# Fitting an antibody to a polar face of a streptococcal sensor histidine kinase

Polar surfaces are hard to bind because their side chains already interact well with water, and a binder must repay the cost of displacing it. This site on a Streptococcus sensor histidine kinase posed that problem for an antibody Fv, offering strands and loops rich in charged and hydrogen-bonding groups.

Target: MSVSLTYLSDILLTVDSSLDLDSLSPVTQSTLSMVLRELANNVIKHSKADSCQIRLSRNRGIILEFEDDGCGFKEVTGQELQSIRERLSLVDGDLEILSQSHPTIIRVHLKEGGKA

Starting antibody: VH: EVQLQESGPSLVKPSQTLSLTCSVTGDPSTSGLLSWIRKFPGNKLEYMGYIMNSGKTFYHPSLKSRISITRDTSKNQYYLQLNSVTTEDTATYYCARHIYDYWGQGTSVTVSS VL: DIVLTQSPATLSVTPGDSVSLSCRASQSVGNHLHWYQQKSHESPRLLIKYASTLASGIPSRFSGSGSGTDFTLSINSVETEDFGMYFCQQTDDRLSTFGGGTKLEIK

All structures were computed, and each replacement's effect was inferred from prediction rather than measured. HC and LC mark the antibody's heavy and light chains, each numbered sequentially, and unprefixed residues belong to the target. Each mutant was compared with the parent sequence, the best design up to that point.

## 1. HC Thr30Arg + HC Met52Tyr

This pair was predicted to be harmful. HC Met52 had rested against the target's acidic Glu67, Asp68 and Asp69, while HC Thr30 had no consistent partner. The mutant could not be placed reliably, leaving the cause unresolved.

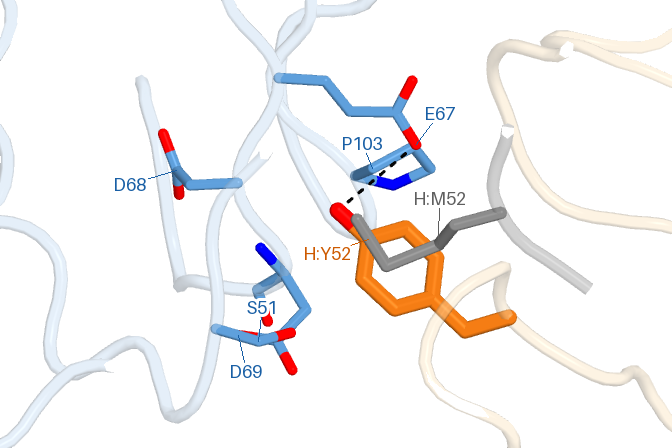
HC Met52Tyr beside target Glu67, Asp68 and Asp69, with the old side chain gray, the new one orange and target residues blue. In every panel, a dashed line is a polar contact in that particular model; a bond that most other predictions lack is treated as absent in the text.

## 2. HC Met52Phe + LC Asp92Met

Predicted to be helpful, these replacements entered the parent sequence. HC Phe52 kept methionine's contacts and added Ser51 and Cys52, while LC Met92 traded a salt bridge to Lys74 for packing. Nearby, HC Ser54 gained a hydrogen bond to Ser51. The flat ring may have covered the strands better, although neither replacement was tested alone.

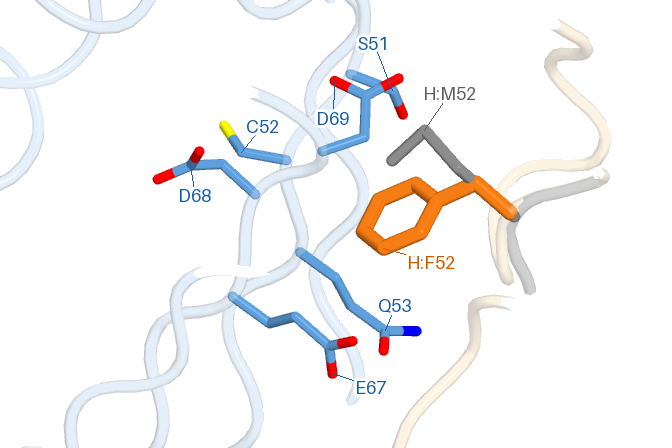
HC Met52Phe near target Ser51, Cys52 and Glu67 to Asp69, with the old binder laid onto the new pose.

## 3. HC Thr30Ile + HC Phe52Trp

The prediction for this mutant was strongly harmful. The HC Thr30 backbone had hydrogen-bonded to Arg55, and HC Phe52 had lain across the strands, but now no dependable pose emerged. Tryptophan may have been too bulky, though isoleucine could also have contributed.

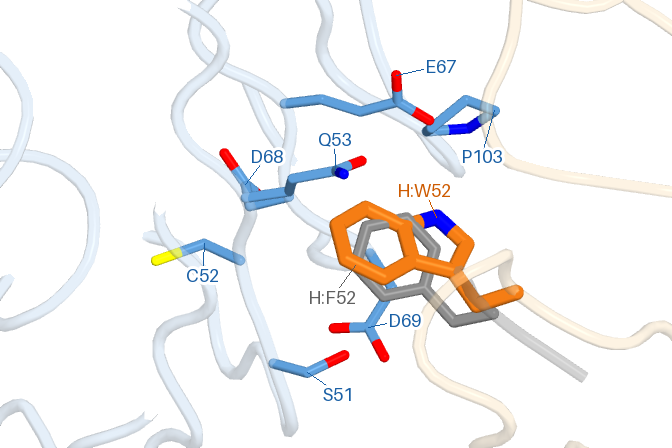
HC Phe52Trp with target Ser51, Cys52, Glu67 and Asp69.

## 4. HC Ser54Asn + LC Arg94Phe

Together, these were predicted to be very harmful. HC Ser54 had hydrogen-bonded to Ser51, and LC Arg94 had formed a salt bridge with Asp50 and a hydrogen bond to the Lys48 backbone. The new arrangement was uncertain, but phenylalanine's side chain could supply neither of arginine's polar interactions, a plausible cost.

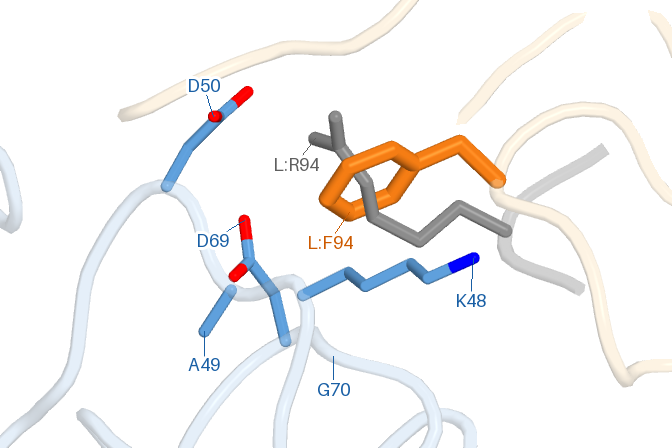
LC Arg94Phe beside target Lys48, Asp50 and Gly70.

## 5. LC His32Ala + LC Arg94Lys

This combination was predicted to be harmless but no improvement, so the parent sequence stood. LC Lys94 preserved the Asp50 salt bridge, suggesting that another cation could serve. LC Ala32 only grazed Lys74 and Ser101, giving up histidine's hydrogen bonds. Those bonds may have been worth little, unless the replacements offset each other.

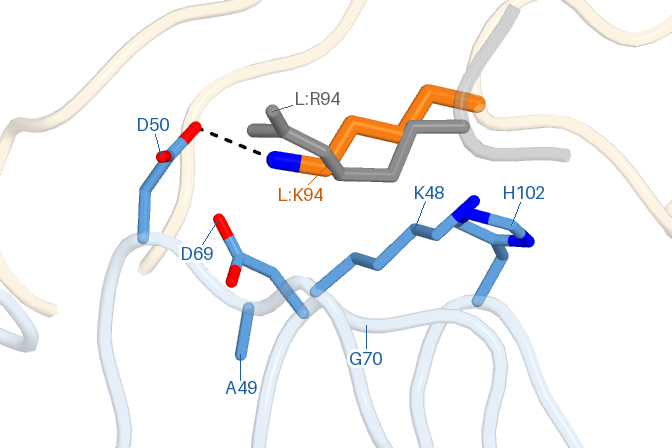
LC Arg94Lys near target Lys48, Asp50 and His102.

## 6. HC Leu33Ile + LC Arg94Glu

A strongly harmful effect was predicted here. HC Leu33 had lain against His102 and Pro103, and LC Arg94 had paired with Asp50. Glutamate probably brought repulsion from that aspartate, but without a trustworthy pose or separate tests, isoleucine's altered branching could not be excluded.

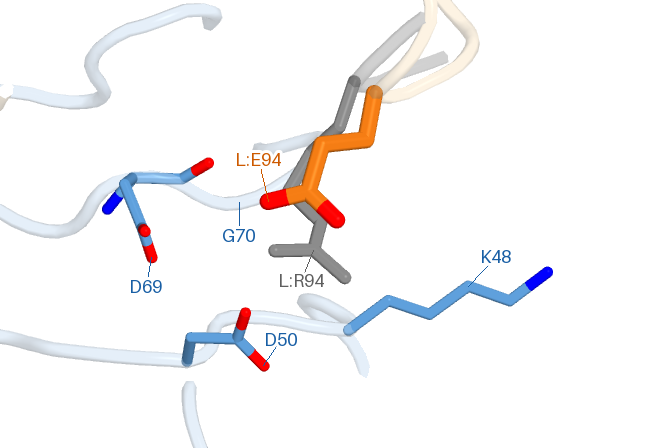
LC Arg94Glu laid onto the earlier design's pose, near target Lys48, Asp50 and Asp69.

## 7. HC Gly32Asn + HC Phe52Tyr

The pair was predicted to be severely harmful. The HC Gly32 backbone had hydrogen-bonded to Glu67, which HC Phe52 also touched; the mutant's contacts could not be assigned. Either an added side chain or an added hydroxyl might have crowded this spot. Tyrosine at HC 52 had now fared poorly twice, though never alone.

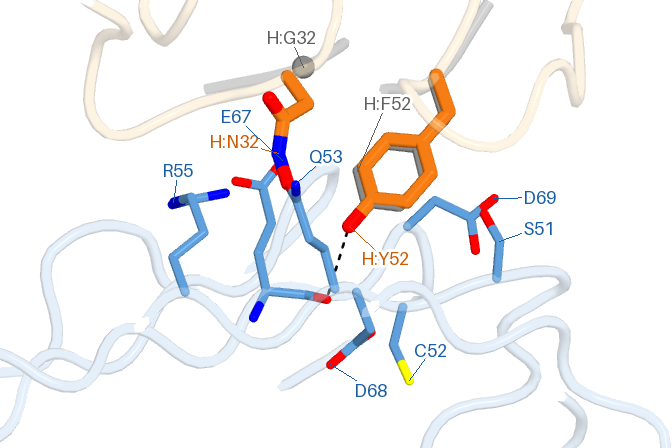
HC Gly32Asn + HC Phe52Tyr with target Ser51, Arg55, Glu67 and Asp69.

## 8. LC His32Leu

This replacement was predicted to be very helpful and was carried forward. Histidine had hydrogen-bonded to Ser101 and the backbones of Phe73 and Lys74, whereas leucine simply nestled against Lys74, Gln100 and Ser101. Even polar side chains have nonpolar methylene groups. Leucine plausibly covered these without the cost of burying a polar ring, while the earlier alanine had been too short to do so.

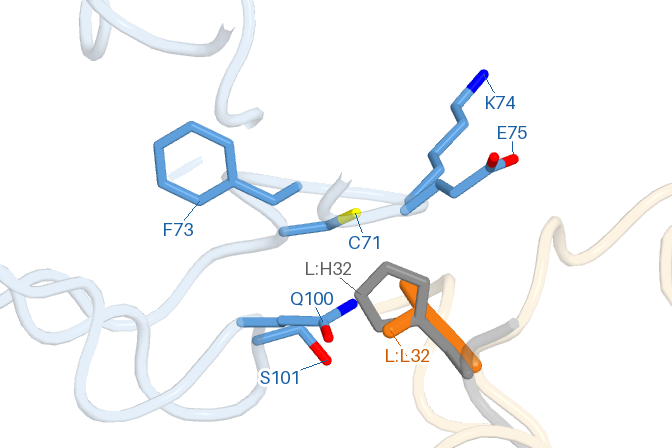
LC His32Leu among target Phe73, Lys74, Gln100 and Ser101.

## 9. LC Tyr50His

Histidine here was predicted to be harmful. Both rings leaned on Gln100, but tyrosine hydrogen-bonded to its backbone and histidine to its side chain. The backbone may have been the better anchor because it had less freedom to lose.

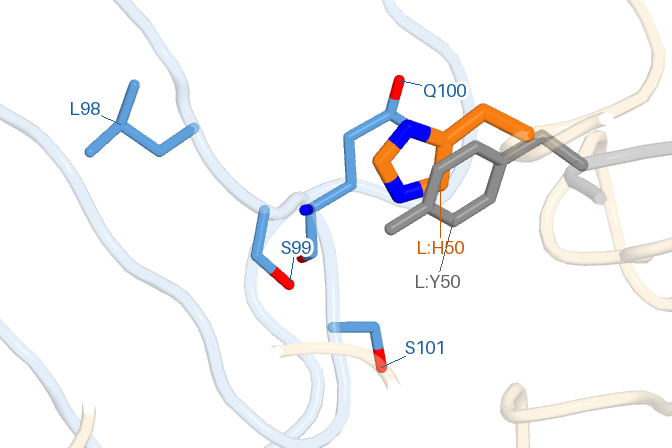
LC Tyr50His beside target Ser99, Gln100 and Ser101.

## 10. HC Ile99Val + LC Tyr50Phe

These small trims were predicted to be highly harmful. LC Phe50 still touched Gln100 but lacked the hydroxyl that had bonded to its backbone. HC Val99, like isoleucine, made only glancing contact. The missing hydrogen bond seemed the likelier cause, given the previous mutant, but was not isolated.

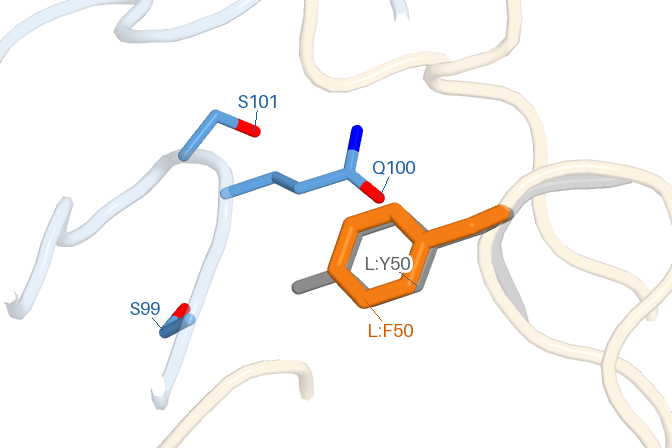
LC Tyr50Phe with target Ser99, Gln100 and Ser101.

## 11. LC Gly30Pro

Proline was predicted to be neutral and was not kept. It fitted against Lys74, which glycine had only brushed, but LC Asn31 lost its backbone hydrogen bond to that residue. The gain and loss may have cancelled.

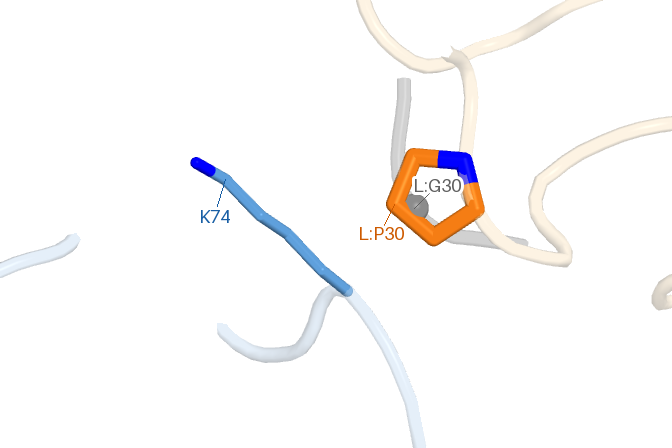
LC Gly30Pro next to target Lys74.

## 12. HC Ile99Pro

The prediction was helpful, and this mutant became the parent sequence. Isoleucine had scarcely reached Ser99, whereas proline settled against Ser99, Pro103 and Ile105. Its compact ring apparently suited this partly nonpolar patch and may also have stiffened the third heavy-chain binding loop.

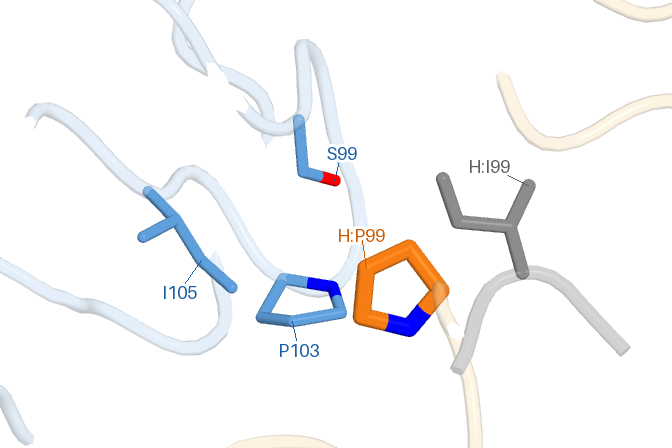
HC Ile99Pro beside target Ser99, Pro103 and Ile105.

## 13. LC Arg94Asn

On its own, this replacement was predicted to be very harmful. Asparagine retained the hydrogen bond to the Lys48 backbone but lost the Asp50 salt bridge and the His102 contacts. Alongside the lysine, phenylalanine and glutamate mutants, this suggested a need for a long, positively charged side chain.

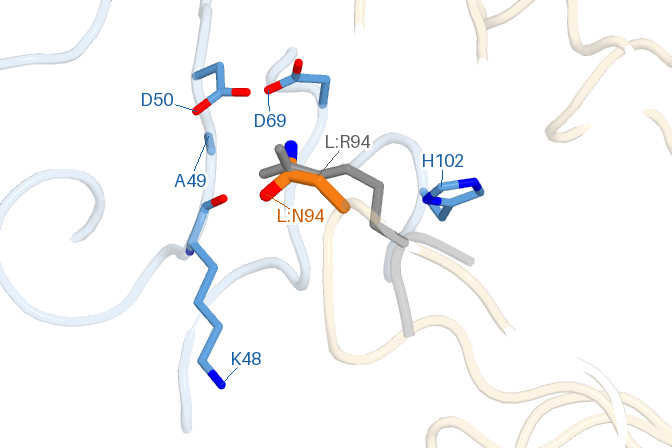
LC Arg94Asn near target Lys48, Asp50 and His102.

## 14. LC Thr91Ile

Isoleucine was predicted to be harmless, with no gain, and was left out. The backbone hydrogen bond to Ser101 survived, while the hydroxyl's bond gave way to packing against Ser101 and His102, apparently an even exchange.

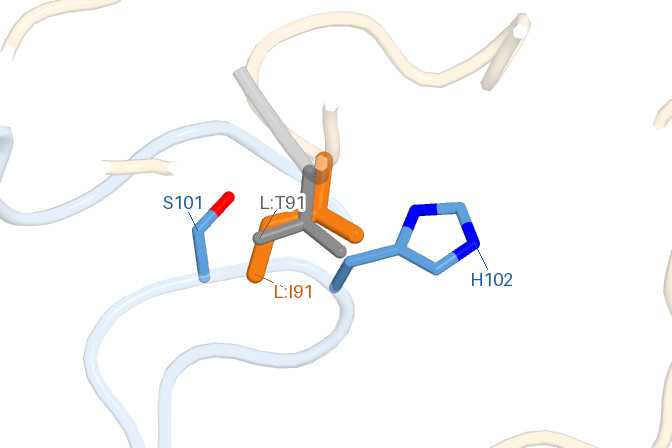
LC Thr91Ile with target Ser101 and His102.

## 15. LC Asn31Tyr + LC Tyr50Ser

A harmful effect was predicted for this pair. LC Tyr31 kept the backbone bond to Lys74 and shifted its packing from Glu75 to Val76, but lost asparagine's hydrogen bond to Gln100. LC Ser50 hardly reached Gln100. Loosening the hold on that glutamine probably outweighed new HC hydrogen bonds to Glu67 and Asp69.

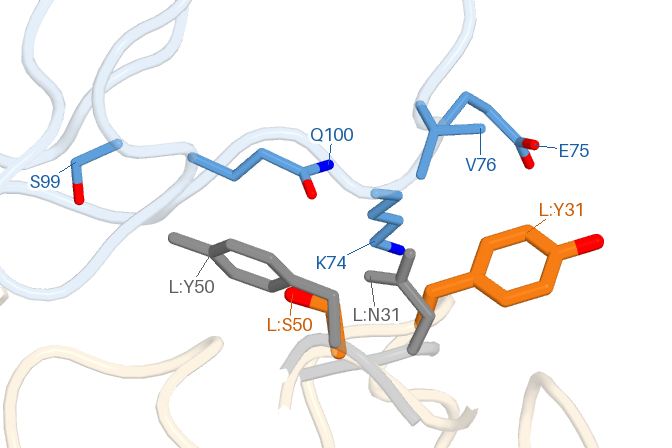
LC Asn31Tyr + LC Tyr50Ser near target Lys74, Glu75, Val76 and Gln100.

## 16. HC Asn53Val + HC Ser54Thr

These neighbouring replacements were predicted to be helpful and were retained. HC Val53 stayed against Gln53 without asparagine's hydrogen bond. HC Thr54 preserved the bond to Ser51 and added packing with Thr14, Ser51, Cys52 and Gln53. Threonine's extra methyl group may have filled space along the strands, though the credit could not be divided.

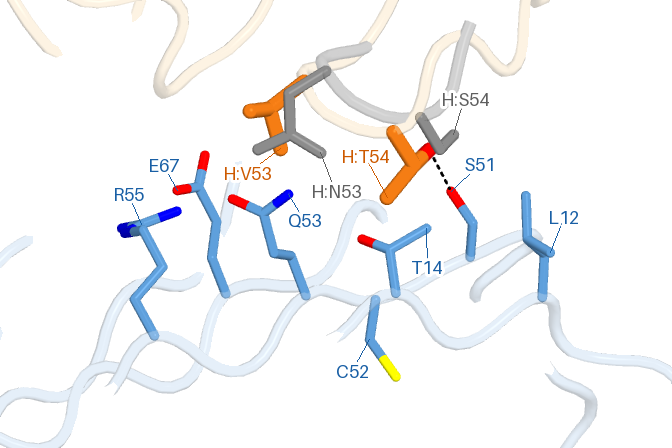
HC Asn53Val + HC Ser54Thr beside target Thr14, Ser51, Cys52 and Gln53.

## The resulting design and the target's preferences

The best design combined HC Met52Phe + HC Asn53Val + HC Ser54Thr + HC Ile99Pro + LC His32Leu + LC Asp92Met, and its predicted interface was far better than the starting one.

Final antibody: VH: EVQLQESGPSLVKPSQTLSLTCSVTGDPSTSGLLSWIRKFPGNKLEYMGYIFVTGKTFYHPSLKSRISITRDTSKNQYYLQLNSVTTEDTATYYCARHPYDYWGQGTSVTVSS VL: DIVLTQSPATLSVTPGDSVSLSCRASQSVGNLLHWYQQKSHESPRLLIKYASTLASGIPSRFSGSGSGTDFTLSINSVETEDFGMYFCQQTMDRLSTFGGGTKLEIK

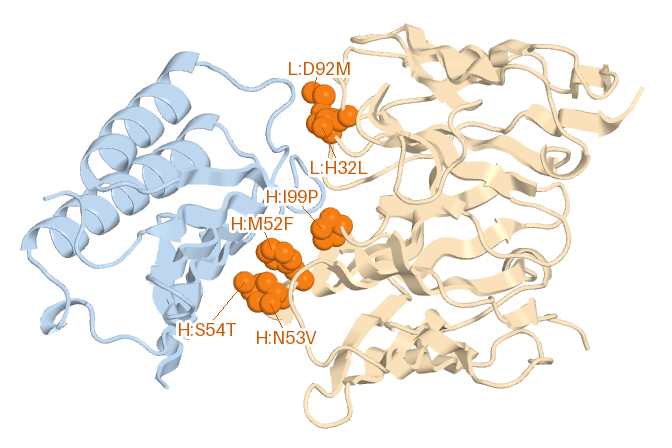
The whole final complex, with the target pale blue, the binder pale orange and side chains that differ from the start as orange spheres.

The predictions favored close nonpolar packing around selected polar anchors. The packing came from phenylalanine at HC 52, valine and threonine at HC 53 and 54, proline at HC 99, leucine at LC 32 and methionine at LC 92. Only the proline and leucine were shown to help individually.

The favored anchors were tyrosine at LC 50, reaching the Gln100 backbone, and a long cation at LC 94 near Asp50 and Asp69. In the final model that arginine contacted Lys48 and Asp69 without the Asp50 salt bridge, so charge and reach may have mattered more than one exact pairing.

LC 30 and LC 91 tolerated the replacements tried. The predictions argued against removing the positive charge at LC 94 or the tyrosine at LC 50 and, less certainly because the evidence came from paired replacements, against rings larger or more polar than phenylalanine at HC 52.